Editing a nanobody against a spore coat protein

The starting design is a 118-residue nanobody that sits across several strands and nearby loops of its target, a spore coat protein from Actinomycetes. Every structure and every effect on binding described here comes from computation, not experiment.

Target sequence: MTRDFSFRGGLVGGRHGWTIGGEPDAPSRIDARPRLGDVEIWRFVVDLHHPVHLHLVDFRVLSRGGRAPAPHDVGRKDTVDLRPGEAVEVIARFDGYRGRYMFHCHNAEHEDMVMMANFETI

Starting nanobody: QVQLVQSGGGLVQAGGSLRLSCAASVRLSSLILMGWYRQAPGKQRELVADILDNGGTLYADSGKGRFTISRDNAKNTVYLQMNRLKPEDTAVYYCHAIPEDDLQDEAWGQGTQVTVSS

The two are predicted to dock like this:
């Protein structure tokens, strides 16, 4: 499975807010349902600087801005730092337990403004 | 150790086609991902295309619509079909693989020169 997620500022209820996939977080909304044990490629695209963090799983960076990973991108990651206008592709195995987990911008201010999304391992 | 043996490549005129091949020393079912990167002179290596073991594909914008990645499990081989080649496609092309049992491991082919003349 290949999935795309955009991290953007925009209007939420007429006010400036932070979204993933055009939506602010809603606790009941599930933005992806990877099967337990499956390997997926996730593409993150950002408008501005956003460090992206995934719960549950570690991932490996496959490409950054179309390029092979930089030295600091090499290895097992749970967070990847994206520069304005950048796209990053990561590969992850969704191992562990069935459940609902978050992924979000790891910038404290954006996290406080609920720049979050959810996935459920099924 | 997974070994990747590349073939194909060479010199072609703009607008032409080439097919690159990459044969693995193991069954493709033991590789979760195979793909192609390229590196032009003076540039950083860049992704061209990836294919997952379940057939899912990812294409870089530079070759989207012109390049097709495919796999032949019986031959343990992955192909990159490159059509409507442009001079900017000139690069060394590298086959890449990630094993099923360790996403942090990888193997690379030795590289094959593709040269597109105008």

Numbering runs sequentially along each chain, not by an antibody scheme, and residues belong to the nanobody unless marked as the target's. CDR1 lies against a hydrophobic patch formed by target V39, L62 and I91, while CDR2 meets target I41 and E89. CDR3 reaches target R60, R76 and R93, and the framework holds the target's G66 to A68 loop. Each design is made from the current lead, initially this nanobody, and compared with it.

1. Q: L58 touches target E89, and E100 meets target R93 through a salt bridge and a backbone hydrogen bond. What is the expected binding outcome of L58K/E100D? A: Probably unchanged binding, so neither edit is kept. K58 forms a salt bridge with target E89, while the shorter D100 keeps its bridge but loses the hydrogen bond. Other contacts shift too, and the gains and losses may cancel.

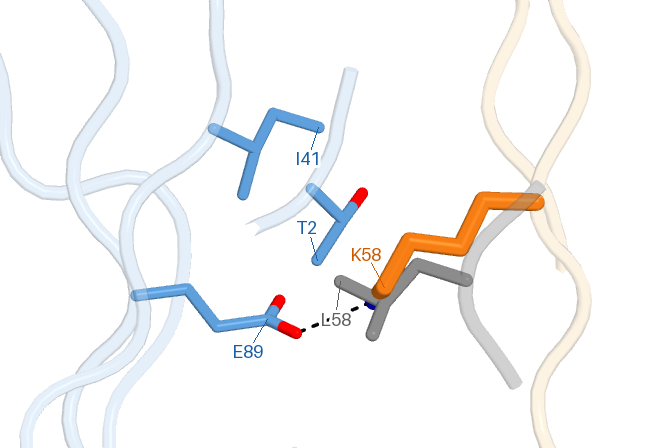
L58K beside target T2, I41 and E89, with the old side chain gray, the new one orange and target residues blue. Dashes in these pictures mark polar contacts in a single prediction; the text counts only contacts that most of the models share.

2. Q: I98 in CDR3 rests against target R60. So if I introduce I98M, does binding go down? A: Yes, predicted binding drops sharply, and the edit is discarded. The nanobody can no longer be placed reliably. The longer, unbranched methionine may not fit among its present neighbours.

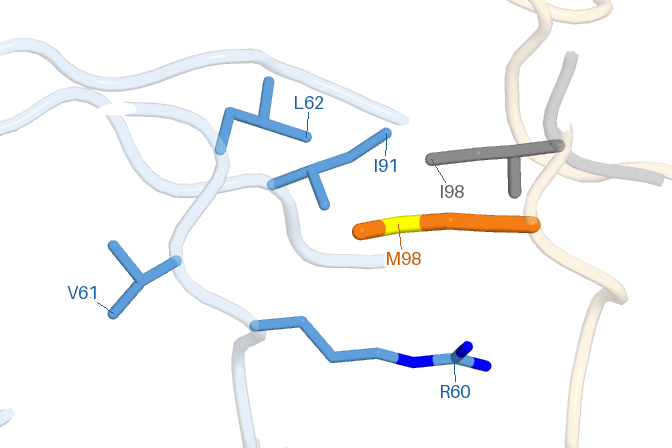
I98M with target R60, V61, L62 and I91.

3. Q: L103 in CDR3 lies against target V39, A92 and R93, and its backbone hydrogen-bonds to target R60. Does L103Q damage binding? A: It does; predicted binding suffers badly, so leucine stays. No dependable arrangement emerges, perhaps because a polar amide is a poor substitute for leucine against target valine and alanine.

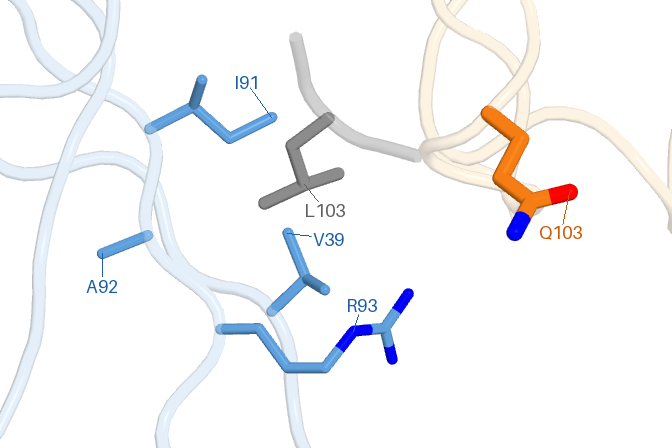
L103Q laid onto the earlier design's pose, with target V39, I91, A92 and R93.

4. Q: L33 in CDR1 contacts target L62 and I91. What is the expected outcome of L33Y? A: Probably much weaker binding, and the current lead stands. The nanobody's position becomes uncertain. A plausible reason is that tyrosine's rigid ring needs more room than this patch offers.

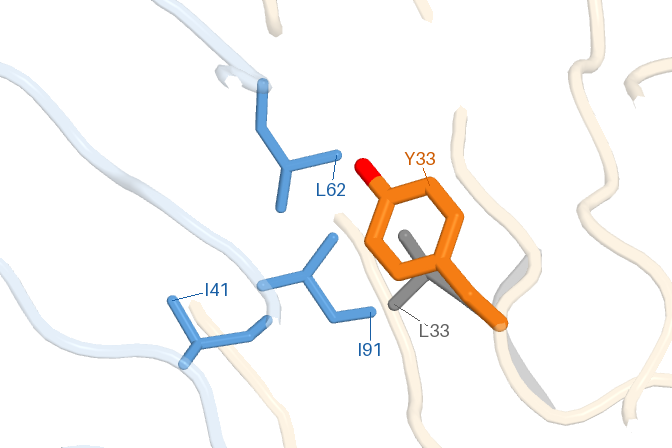
L33Y with target I41, L62 and I91.

5. Q: I98 leans on target R60, and E100 pairs with target R93. If I introduce I98M/E100D, does binding go down? A: Yes, it is predicted to fall steeply, and both edits are dropped. There is no trustworthy complex to inspect. The result resembles I98M alone, so shortening the acid at 100 apparently does nothing to accommodate methionine.

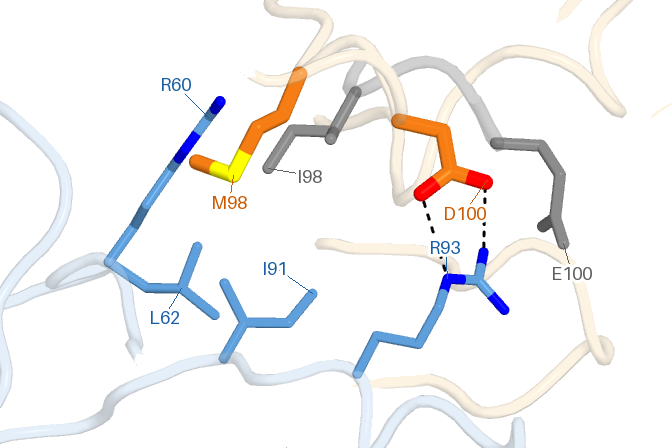
I98M/E100D with target R60, L62, I91 and R93.

6. Q: L33 covers target L62 and I91, close to where I98 meets target R60. Does L33N/I98M damage binding? A: It doesn't; predicted binding improves, and this becomes the current lead. N33 touches only target I91, while M98 spans target R60, L62 and I91. L47 and D50 also gain contact with target L62, though a few contacts elsewhere are lost. Since I98M alone fares badly, the smaller residue at 33 may make room for methionine. L33N is not tried alone, so the gain belongs to the pair.

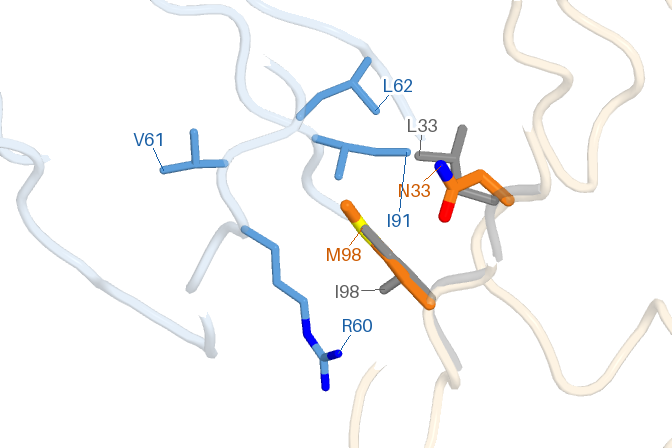
L33N/I98M, with the old binder laid onto the new pose, beside target R60, V61, L62 and I91.

7. Q: N54 in CDR2 hydrogen-bonds to target D38 and the backbone of target V39, and E106 in CDR3 forms a salt bridge with target R60. What is expected of N54T/E106W? A: Probably greatly diminished binding, so neither edit is kept. The model finds no convincing placement. Threonine may not reach asparagine's partners, and tryptophan replaces a charge with bulk, but the two effects cannot be separated.

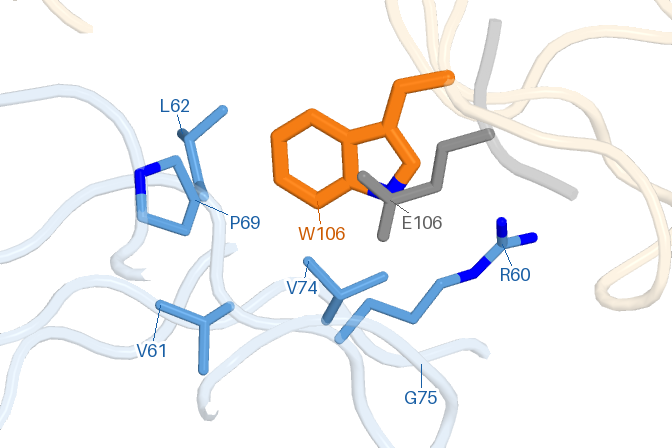
E106W with target R60, V61, L62, P69, V74 and G75.

8. Q: D53 forms a salt bridge with target R93, next to N54's hydrogen bonds with target D38 and V39. So if I introduce D53N/N54R, does binding go down? A: Yes, predicted binding drops a long way, and the current lead stays. How the variant would sit is unclear. Removing an acid and adding an arginine near target R93 may spoil the charge match, though either edit could be responsible.

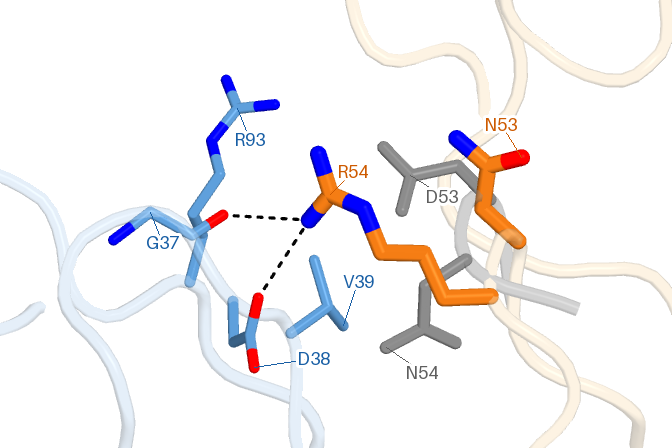
D53N/N54R with target G37, D38, V39 and R93.

9. Q: In the current lead, L58 in CDR2 touches target I41. Does L58K on its own damage binding? A: It doesn't; modelled binding is stable, but without a gain the edit is not adopted. Lysine keeps the contact with target I41 and adds a salt bridge to target E89. The cost of drawing those charges away from water may offset their attraction here.

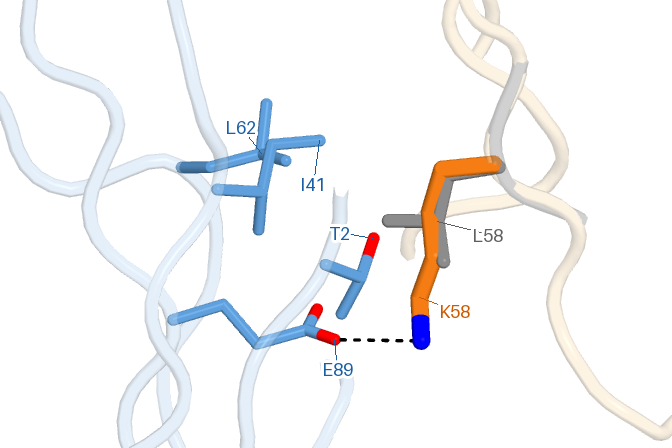
L58K with target T2, I41, L62 and E89.

10. Q: With L58 still against target I41, what is the expected outcome of L58F? A: Probably diminished binding, so leucine remains. The ring touches target T2, I41 and E89, and this wider contact does not explain the loss. Possibly a large nonpolar group is a poor neighbour for the target's glutamate.

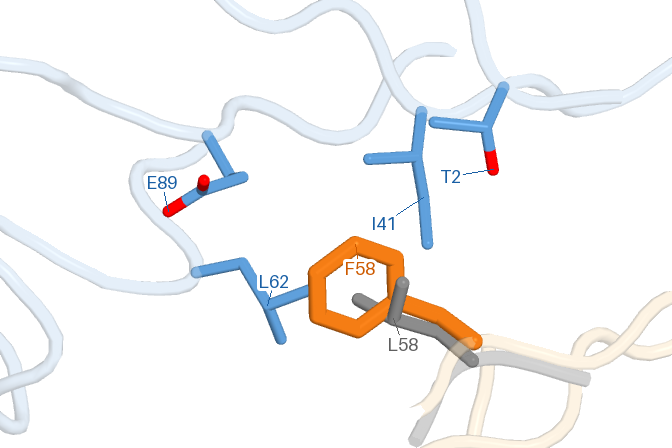
L58F with target T2, I41, L62 and E89.

11. Q: N54 hydrogen-bonds to target D38 and the target backbone at V39. If I introduce N54W, does binding go down? A: Yes, computed binding falls heavily, and the edit is rejected. The nanobody has no well-defined position. Tryptophan is probably too bulky for this spot and unable to reproduce the small amide's hydrogen bonds.

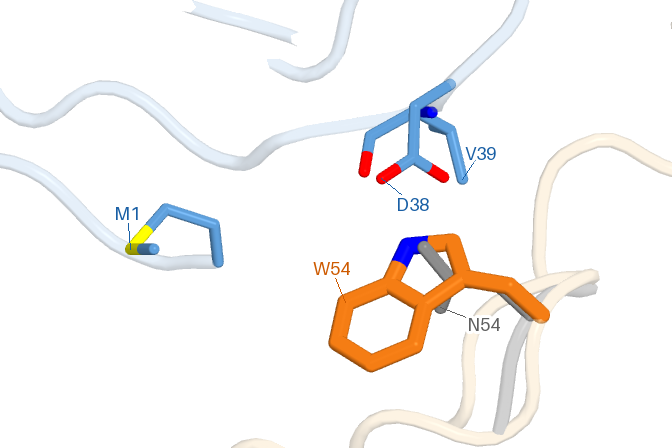
N54W laid onto the earlier design's pose, with target M1, D38 and V39.

12. Q: D50 in CDR2 sits against target L62. Does D50N damage binding? A: It doesn't; predicted binding improves, and D50N joins the current lead. N50 touches the same leucine, so the contacts alone do not account for the gain. Asparagine has nearly aspartate's shape without its charge, and is probably easier to bury beside a hydrophobic side chain.

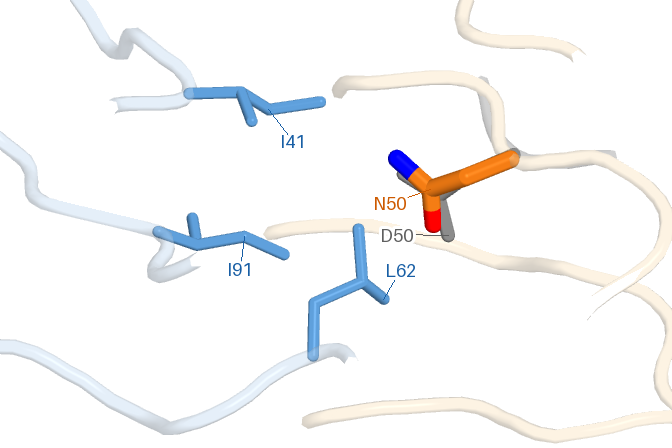
D50N with target I41, L62 and I91.

13. Q: I32 in CDR1 nestles against target V39 and I91. What is the expected outcome of I32T? A: Probably weaker binding, so isoleucine stays. The nanobody sits differently, with T32 against target G75 and R76. This suggests that the larger, nonpolar isoleucine helps hold CDR1 on the hydrophobic strands.

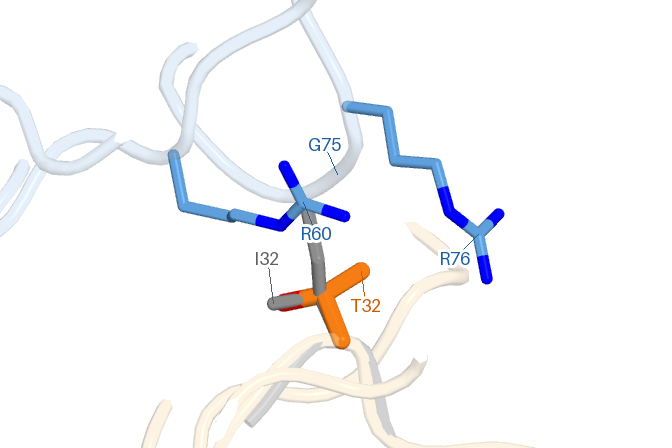
I32T, with the old binder laid onto the new pose, beside target R60, G75 and R76.

14. Q: L58 still touches target I41, but the current lead now carries N50. So if I introduce L58K here, does binding go down? A: No, predicted binding goes up, and the edit is carried forward. K58 lies along target T2, I41 and E89 and forms a salt bridge with the glutamate. Elsewhere, I32 and the E100 backbone reach target R60, and W108 meets target A68. Both earlier designs with K58 carry D50 and show no gain, so that acid may compete for the lysine or alter how CDR2 sits.

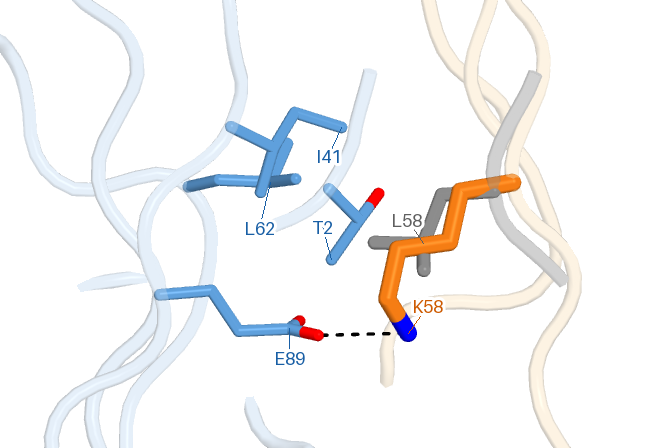
L58K with target T2, I41, L62 and E89.

15. Q: N50 rests on target L62, while E106 now only grazes target R60, V74 and G75. Does N50R/E106D damage binding? A: It does; predicted binding suffers severely, and both edits are dropped. R50 still touches target L62, but D106 has no consistent partner. I32 loses target R60, L52 loses target I91, and N54 loses its hydrogen bond to target D38. A long, charged arginine may push the surfaces apart, although the shortened acid could also contribute.

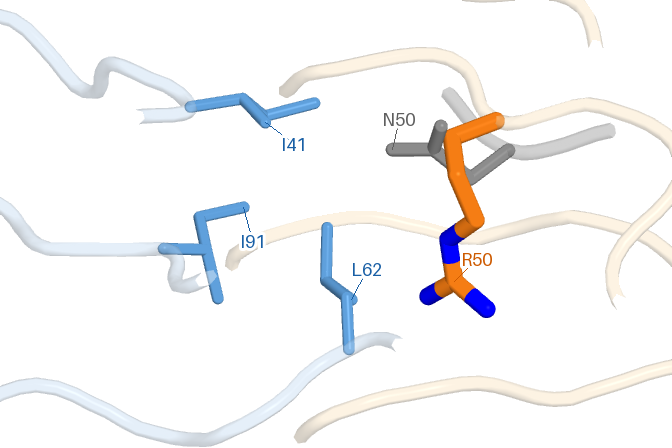
N50R with target I41, L62 and I91.

16. Q: D102 in CDR3 lies against target R76 and forms a salt bridge with it. What is the expected outcome of D102N? A: Probably unchanged binding, so the current lead stands. N102 keeps the contact without the bridge, and K58 slips off target T2. The charge pair seems to contribute little.

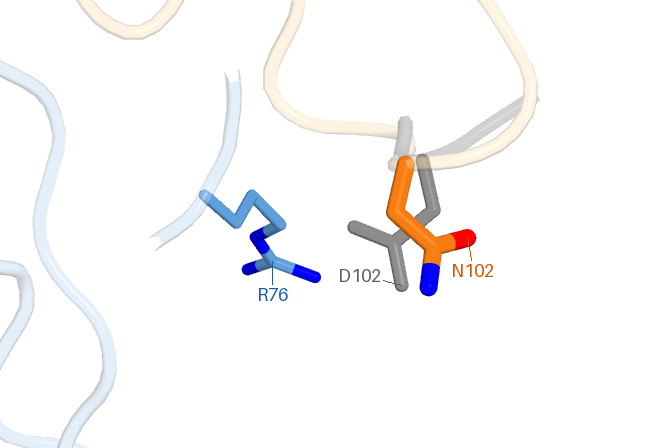
D102N with target R76.

17. Q: D102 is still paired with target R76. If I introduce D102E, does binding go down? A: No, it is predicted to hold steady, and aspartate stays. The longer acid touches target R76 without forming a salt bridge, and W108 loses contact with target A68. Again, the bridge appears dispensable.

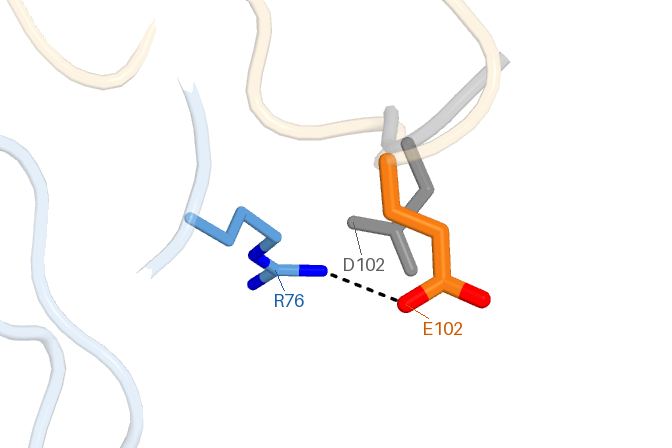
D102E with target R76.

18. Q: N54 touches target V39 and hydrogen-bonds to its backbone and to target D38. Does N54M damage binding? A: It does; modelled binding suffers, and asparagine is retained. M54 makes no lasting contact with the target. I32 also loses target R60, W108 loses target A68, and D102 loses its bridge to target R76. Methionine cannot replace the amide's hydrogen bonds, which probably help steady the wider interface.

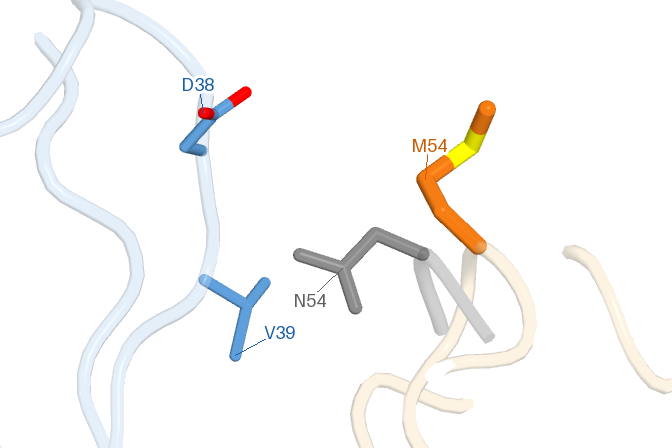
N54M with target D38 and V39.

The best design overall is design 14, which carries L33N/D50N/L58K/I98M and is predicted to bind far better than the starting nanobody.

Final sequence: QVQLVQSGGGLVQAGGSLRLSCAASVRLSSLINMGWYRQAPGKQRELVANILDNGGTKYADSGKGRFTISRDNAKNTVYLQMNRLKPEDTAVYYCHAMPEDDLQDEAWGQGTQVTVSS

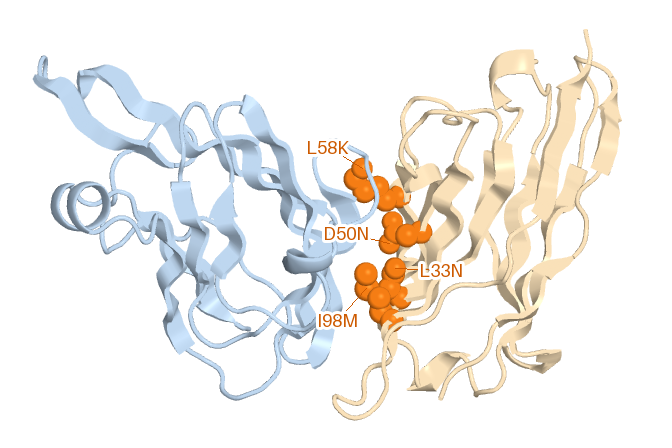
The whole final complex, with the target pale blue, the binder pale orange and the side chains that differ from the start as orange spheres.

What does this target want from a binder? The predictions favor uncharged, well-fitted side chains over the hydrophobic patch of target V39, I41, L62 and I91. Nonpolar I32, L52 and M98 cover it, alongside compact, neutral asparagines at 33 and 50. Positions interact: methionine at 98 is favored with N33 but not L33, and lysine at 58, facing target E89, brings a gain only once position 50 is neutral.

Around that patch, the predictions favor a small hydrogen-bonding amide at 54 for target D38 and V39. The final model also pairs the acids D53 and E100 with target R93, and the CDR3 backbone with target R60 and R76. Framework residues Y37, Q44, R45 and L47 hold the target stretch from L62 to A68, though no edit tests them. Position 102 is tolerant, accepting aspartate, asparagine or glutamate.

The predictions disfavor the aromatic rings tried at 33, 54 and 58, methionine at 54, threonine at 32 and, at least in the starting design, glutamine at 103. Arginine at 50 or 54 is also suspect, though each appears only alongside another edit. Here, matching size and charge to the surroundings appears to matter more than simply adding contacts.